Student: The target is a DUF4426 domain-containing protein from Gammaproteobacteria.

Target sequence: MKTMISLLALFALSLSVHADVSSQASHRFGAYELHYSILPSTFIPADVAAAAGIKRSKYESLINVSVTRTGEYGGLPVTLRGTVANLMQQQKPLVFQTIEEQNAVYYLAPLRHTGEEQIHITLEATVEGGEPINLKFTTKLYPDN

Starting minibinder sequence: SMRPGETPEQFRRRLHRMKIYILVAIFKTADITEWIEQGAPVAEIRKKIEELRDFLIAAAESNAKP

The predicted pose of the binder on its target:
């Protein structure tokens, strides 16, 4: 009995480590997946950026967030909050705009930077009637020349 | 350019819709790239590519309407 309990504890610790190491651009939370991607704002063509109210600047990147049902397409409407912090302990809210197309919902926010910097992002998303989904990750932003 | 029977308002909405489709498609490619860089299984990457394909087909069908 005690040996089996010890093996289960070691296995559970291994699962925790694998979950941390397997953190990806998308993250599964039971019936839902959270997807994110980050691009320099200058990758967006000028007229496309203007249509979406996006400022193109070498000092701004964009984060796109969507929440889907596991294994399905199409972003769901969620209550979405986020913060970004840099190594200087400056913490700012992410200001998301909602983009709706083909009955799917996407969330887009600017990420301002002045040079190469490591950032810490915290996201909290809630599908109506569900439990909050929380994701934290670290990434590096590069200025676009 | 406006199509026969399309009002200026319908034309503006169609153009705006297409620009939003382009924006979303760009981010779908960034999502696929990130999954590749993180070493996701081929089956997961294939599913995201199929999603992008289906999205682009829907965008083309949407452009056929005023």
């Amino acid at each position: 009995m005690k040996t089996m309990i010890s093996l289960l504890a070691l296995f559970a610790l291994s699962l925790s480590v694998h979950a941390d190491v397997s953190s990806q651009a998308s993250h599964r939370f039971g019936a839902y997946e959270l997807h994110y991607s980050i691009l320099p704002s200058t990758f967006i063509p000028a007229d496309v950026a203007a249509a979406a109210g996006i400022k193109r600047s070498k000092y701004e990147s964009l984060i796109n967030v969507s929440v889907t049902r596991t294994g399905e397409y199409g972003g769901l409407p969620v209550t979405l909050r986020g913060t970004v912090a840099n190594l200087m302990q400056q913490q700012k809210p992410l200001v998301f705009q909602t983009i709706e197309e083909q009955n799917a919902v996407y969330y887009l926010a600017p990420l301002r930077h002045t040079g190469e910097e490591q950032i810490h992002i915290t996201l909290e998303a809630t599908v109506e009637g569900g439990e909050p989904i929380n994701l934290k990750f670290t990434t590096k932003l590069y200025p676009d020349n | 350019s406006m199509r026969p029977g399309e009002t200026p308002e319908q034309f503006r909405r169609r153009l705006h819709r297409m620009k939003i489709y382009i924006l979303v498609a760009i981010f779908k490619t960034a999502d696929i790239t990130e999954w590749i860089e993180q070493g996701a299984p081929v089956a997961e990457i294939r599913k995201k590519i199929e999603e992008l394909r289906d999205f682009l087909i829907a965008a083309a069908e949407s452009n056929a309407k005023p």

Tutor: All the structures and interface effects we discuss are computed predictions, not measurements.

Student: What does p.Tyr21Lys do to the starting binder?

Tutor: Predicted affinity increases. Tyr21, in the binder's first helix, lies against the target's Glu101 and Gln102 and hydrogen bonds to both. Lys21 trades those contacts for a salt bridge with Glu101, so a positive charge probably suits this acidic neighbor better. Binder Val24 also gains contact with Glu101, and binder Ile26 with target Phe43 and Pro45. This design becomes the current lead.

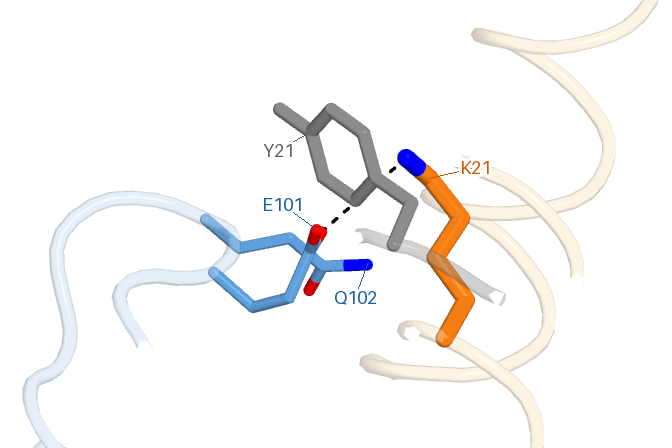
The p.Tyr21Lys site beside target Glu101 and Gln102, with the old side chain gray, the new one orange and target residues blue. Only one of the repeated predictions is pictured each time, with dashes for its possible hydrogen bonds; some don't hold up in repeat predictions, and the text doesn't count them.

Student: With Lys21 in place, what about p.Glu34Tyr?

Tutor: Predicted affinity is about the same. Glu34, further along the first helix, rests on target Ala25, whereas tyrosine rests on target Gln24 and hydrogen bonds to its backbone. The binder shifts, bringing its Asp31 against Gln24, while its Lys19 leaves target Val48 and its Trp35 leaves target Ser26. Gains and losses may cancel, and the change is not kept.

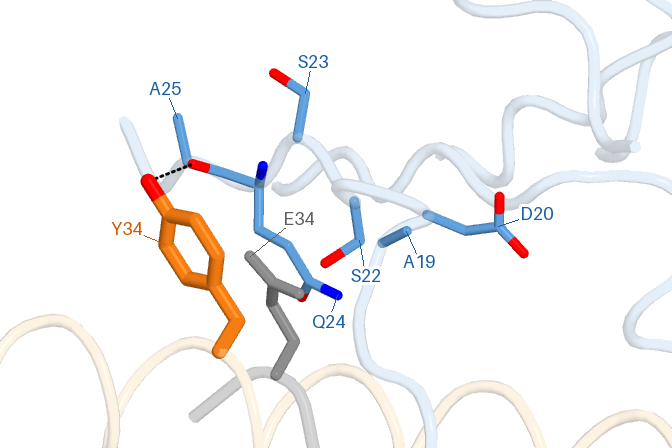
The p.Glu34Tyr site, with target residues including Ser23, Gln24 and Ala25.

Student: How do p.Phe27Tyr, p.Thr29Ile and p.Ala58Ser fare together?

Tutor: Predicted affinity falls sharply. Binder Phe27 sits among target Leu39, Leu62, Asn64 and Leu108. Tyrosine stays there, adding contact with target Ser37 and exchanging the packing on Leu62 for a hydrogen bond to its backbone. Binder position 29 has no consistent target contact either way. Ser58, in the second helix, adds a hydrogen bond to target Gln102, and binder Trp35 loses target Ser26. Burying a hydroxyl among leucines may be costly, but the three changes cannot be judged separately. The current lead stays.

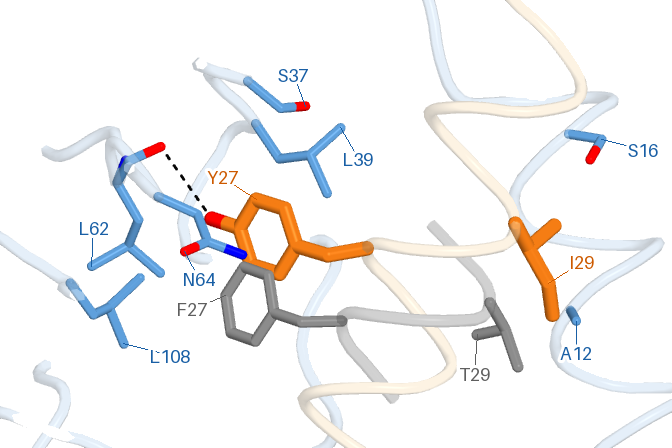
The p.Phe27Tyr and p.Thr29Ile sites, with target residues including Ser37, Leu39, Leu62, Asn64 and Leu108.

Student: What happens with p.Glu34His?

Tutor: The change is computed to be roughly neutral, so Glu34 stays. Like tyrosine, histidine moves from target Ala25 to Gln24 and hydrogen bonds to its backbone. Binder Phe27 gains target Ser37, while binder Trp35 loses target Ser26. With either ring, reaching Gln24 seems to bring no net benefit.

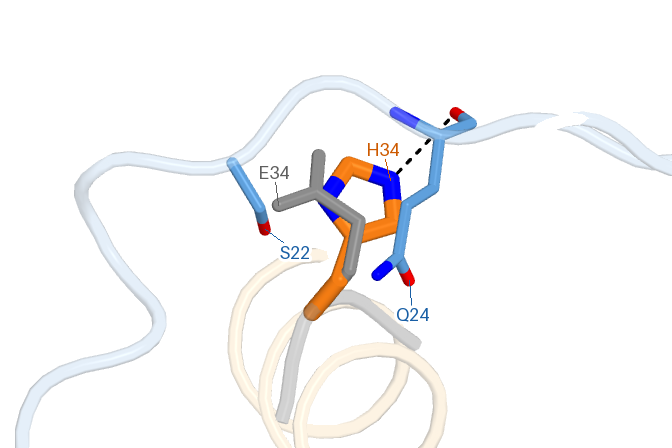
The p.Glu34His site near target Ser22 and Gln24, with the old binder laid onto the new pose.

Student: And p.Val24Tyr?

Tutor: It is predicted to destabilize the complex greatly. Val24, in the first helix, fits against target Glu101 and Tyr106. With tyrosine, the binder cannot be placed reliably on the target, so there are no new contacts to interpret. A plausible inference is that a space suited to a small branched side chain cannot take an aromatic ring. Valine is retained.

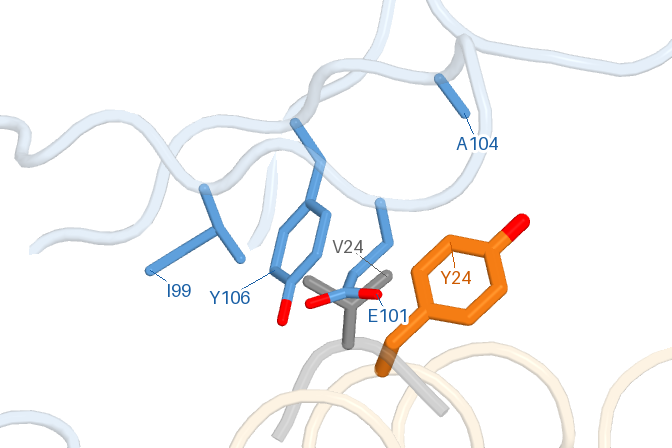
The p.Val24Tyr site with target Ile99, Glu101, Ala104 and Tyr106.

Student: What does p.Ile20Gly do, one helical turn earlier?

Tutor: It is expected to reduce affinity by a large margin. In the current lead, Ile20 touches target Ala51, Ala52 and Glu101, while the glycine design has no dependable binding arrangement. Glycine removes the nonpolar side chain and also tends to loosen helices, and either effect could contribute. Ile20 stays.

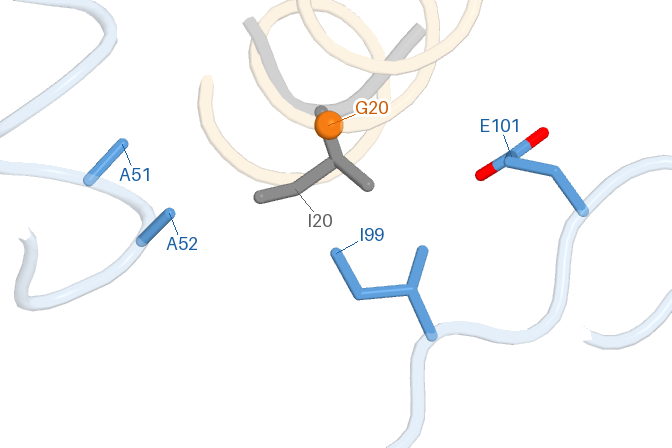
The p.Ile20Gly variant laid onto the earlier design's pose, with target Ala51, Ala52, Ile99 and Glu101.

Student: How does p.Asp31Phe compare with the current lead?

Tutor: Predicted affinity decreases. Binder Asp31 only grazes target Ala25, Tyr36 and Ser37. Phenylalanine reaches target His35, Ser66 and Tyr106, and the binder moves. Its Phe27 gains Tyr106, and its Glu34 gains target Gln24 and a hydrogen bond to the backbone of target Ser26. However, Phe27 loses target Leu39 and Leu62, and binder Ile26 loses target Pro45. The new ring seems to find its contacts at the expense of more useful hydrophobic packing, and it is not kept.

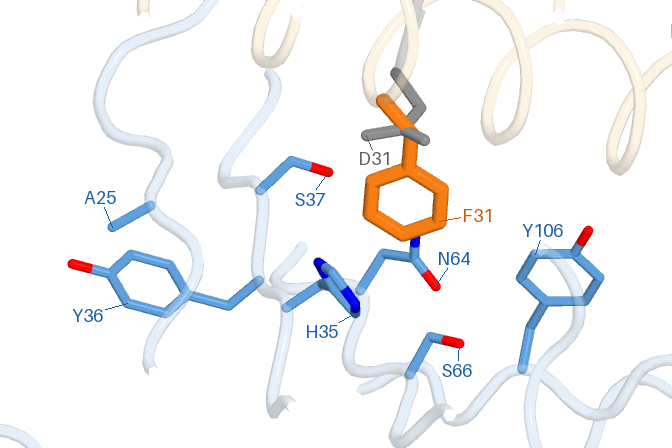
The p.Asp31Phe site, with target residues including His35, Tyr36, Ser37, Ser66 and Tyr106.

Student: What about combining p.Ile20Phe, p.Trp35Tyr and p.Glu37Gln?

Tutor: That combination is computed to be unfavorable. Binder Phe20 keeps target Ala51 and Ala52 but touches Ile99 in place of Glu101, which binder Phe55 now contacts. Binder Tyr35 rests on target Ser26 as tryptophan does, and binder position 37 has no stable contact in either form. These similar contacts do not explain the decline or show which change causes it. The current lead stands.

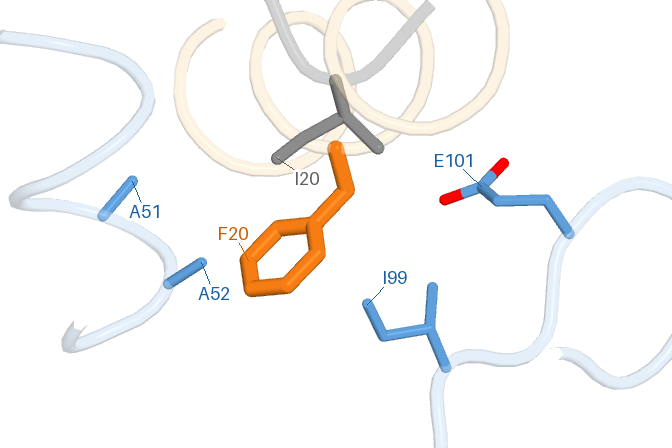
The p.Ile20Phe site with target Ala51, Ala52, Ile99 and Glu101.

Student: And a design with p.Phe27Gln, p.Ala58Asn and p.Ala59Leu?

Tutor: Predicted affinity falls steeply, and the binder's position becomes uncertain. In the current lead, Phe27 occupies the target's leucine-rich patch, while in the second helix Ala58 lies against target Gln102 and Ala59 just brushes it. Polar glutamine may be a poor match for the leucines, or the larger replacements for the alanines may crowd Gln102. The design cannot separate these possibilities, and none of its changes carries forward.

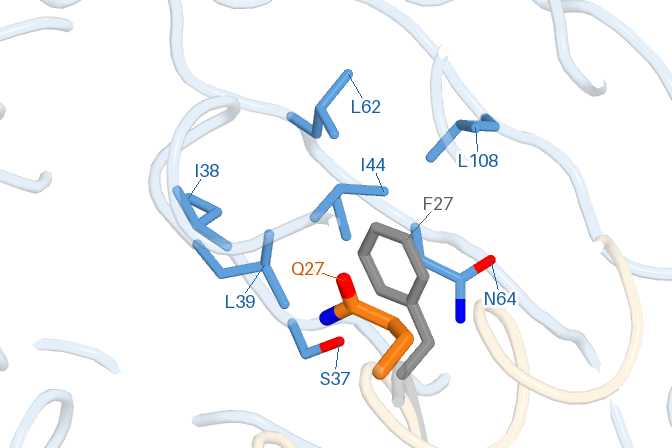
The p.Phe27Gln site with the variant laid onto the earlier design's pose, showing target residues including Leu39, Leu62, Asn64 and Leu108.

Student: What is the result of p.Val24Trp?

Tutor: It is computed to be strongly unfavorable. Valine's fit against target Glu101 and Tyr106 gives way to a complex too uncertain to read. Tyrosine and tryptophan each do this as a single change, which supports the idea that binder position 24 has little spare room. The current lead keeps valine.

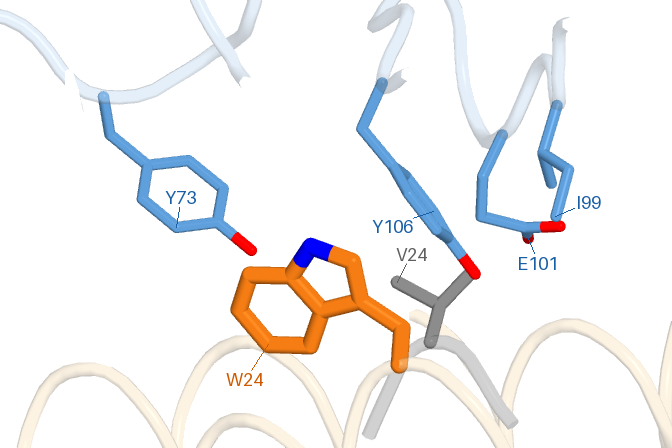
The p.Val24Trp site with target Tyr73, Ile99, Glu101 and Tyr106.

Student: How about p.Gln38Asn?

Tutor: Predicted affinity is essentially unchanged. Binder Gln38 touches target Ser23 and Gln24 and hydrogen bonds to the Ser23 backbone. The shorter asparagine gives these up and only skims target His27, and binder Trp35 loses target Ser26. Those contacts apparently contribute little in this arrangement. Gln38 remains.

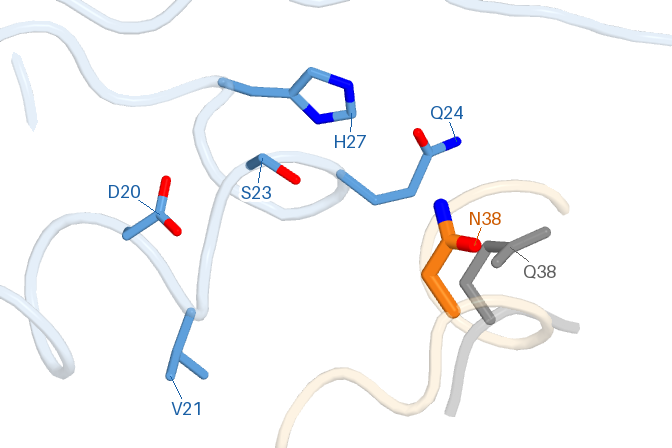
The p.Gln38Asn site, with target residues including Ser23, Gln24 and His27.

Student: Toward the other end of that helix, what does p.His16Tyr do?

Tutor: It is expected to leave affinity much as it is. Either ring rests on target Ala51. Elsewhere, binder Arg17 gains a salt bridge with target Glu101 and a hydrogen bond to the backbone of target Glu100, while Glu101 gains binder Phe55 and loses binder Val24. Added polar contacts need not raise predicted affinity, perhaps because they replace interactions with water. The change is not adopted.

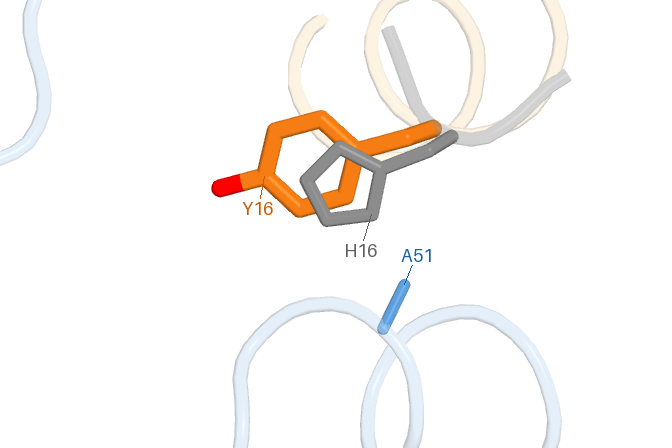
The p.His16Tyr site beside target Ala51.

Student: And p.Lys19Leu?

Tutor: Predicted affinity decreases greatly. Binder Lys19 lies along Asp47, Val48 and Ala51 in a target helix, and with leucine no reliable placement emerges. Lysine offers a long nonpolar stem with a positive tip, which may complement Asp47 even without a modelled salt bridge. Leucine is branched and uncharged, so shape or charge could be responsible. Lys19 stays.

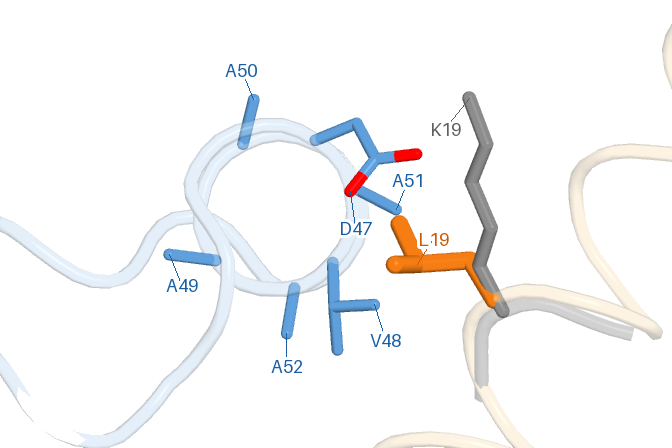
The p.Lys19Leu variant laid onto the earlier design's pose, with target residues including Asp47, Val48 and Ala51.

Student: What happens with p.Phe27Leu, p.Glu34Tyr and p.Trp35Leu together?

Tutor: Predicted affinity rises. Binder Leu27 keeps target Leu39 and Leu108 but lets go of Leu62 and Asn64. The binder shifts, and its position 34 leaves target Ala25 to lay tyrosine along the target strand at Tyr36, Ser37 and Ile38. Binder Leu35 loses target Ser26 and finds no steady partner. The binder's Leu23 gains target Ile99, its Ala30 gains target Phe43, and its Asp31 hydrogen bonds to Ser37. Meanwhile its His16 loses target Ala51, and its Lys19 loses target Asp47 and Val48.

Since p.Glu34Tyr alone is about neutral and reaches a different spot, the smaller Leu27 may let the helix settle where tyrosine can meet the strand, though no single change can be credited. This design becomes the current lead with all three.

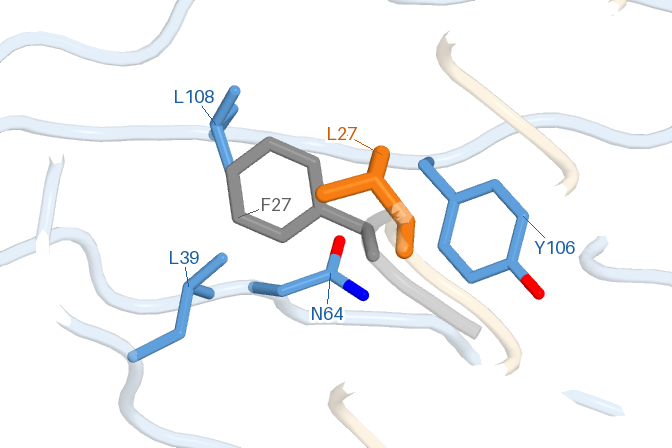
The p.Phe27Leu site with target Leu39, Asn64, Tyr106 and Leu108, with the old binder laid onto the new pose.

Student: From there, what does p.Leu35Trp do?

Tutor: Restoring tryptophan is predicted to stabilize the complex. Where leucine has no lasting contact, binder Trp35 lies against target Gln24, Ala25 and Tyr36 and hydrogen bonds to the Tyr36 backbone, although binder Asp31 loses a hydrogen bond to target Asn64. The broad indole ring and its NH probably supply what leucine cannot, which suggests that the previous design improves despite Leu35. This is now the current lead.

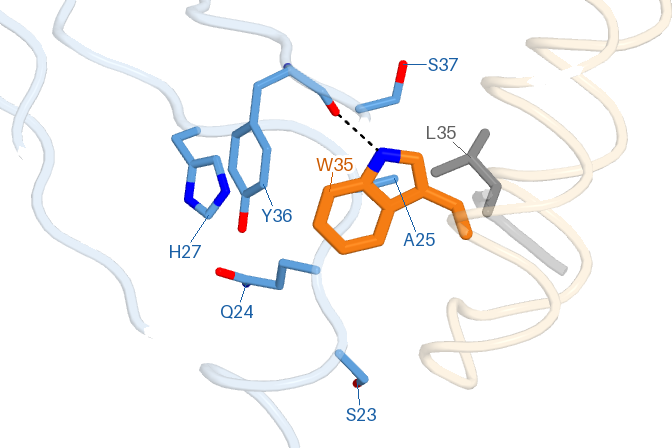
The p.Leu35Trp site, with target residues including Gln24, Ala25 and Tyr36.

Student: How do p.Leu27Lys, p.Asp31Gln and p.Lys48Ala fare?

Tutor: Together they are expected to reduce affinity severely, and the modelled arrangement is no longer trustworthy. In the current lead, Leu27 touches target Leu39 and Leu108, Asp31 hydrogen bonds to target Ser37, and Lys48 in the second helix scarcely reaches target Ala25. A charge placed against leucines is a likely cost, but the other changes may contribute. None is kept.

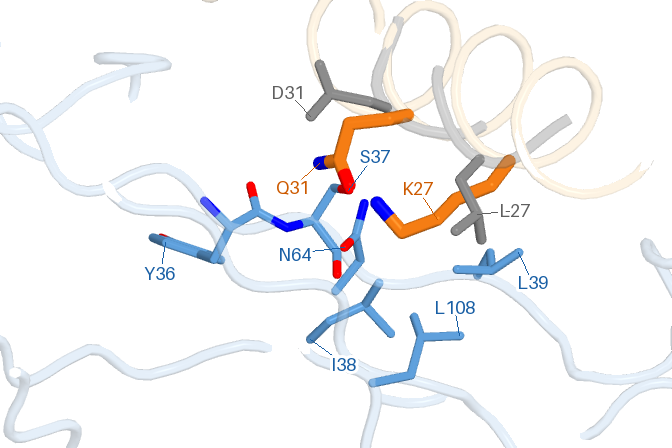
The p.Leu27Lys and p.Asp31Gln sites with the variant laid onto the earlier design's pose, showing target residues including Ser37, Leu39 and Leu108.

Student: Which design ranks best overall?

Tutor: The one carrying p.Tyr21Lys, p.Phe27Leu and p.Glu34Tyr, with Trp35 as in the start. Its predicted affinity is far above the starting binder's, and its interface is modelled with confidence.

Its sequence is: SMRPGETPEQFRRRLHRMKIKILVAILKTADITYWIEQGAPVAEIRKKIEELRDFLIAAAESNAKP

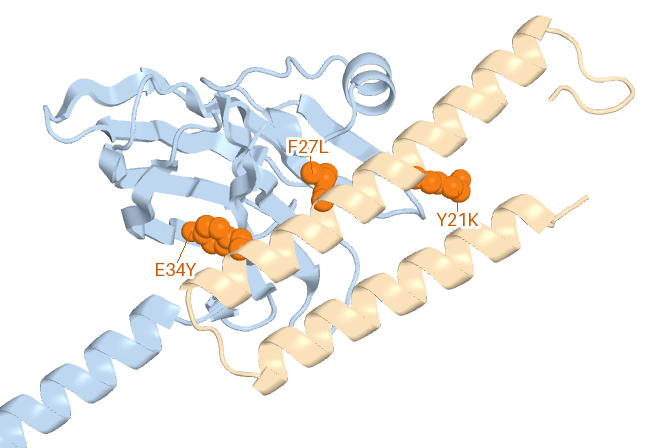
The whole final complex, with the target pale blue, the binder pale orange and side chains that differ from the start as orange spheres.

Student: So what does this target want from a binder?

Tutor: The predictions favor an interface carried mainly by the binder's first helix, with a nonpolar center. Its Ile20 meets target Ala52, its Leu23 meets target Ile44, Val48, Ile54 and Ile99, and its Ile26 meets target Phe43 and Pro45. A compact Val24 suits target Glu101 and Tyr106, and a hydrophobic residue at 27, leucine in the best design, suits target Leu39 and Leu108.

Around that center, they favor binder Lys19 beside target Ala51 and binder Lys21 paired with target Glu101. With Leu27 present, the binder's Asp31 and aromatic Tyr34 and Trp35 engage the target strand from Tyr36 to Ile38.

They disfavor glycine at binder position 20, leucine at 19, large rings at 24 and phenylalanine at 31. Polar or charged groups at 27 also look risky, though that evidence comes only from combined changes. Swaps at 16 and 38 make little predicted difference, so the priority is to preserve the central fit and judge each new contact by what it displaces.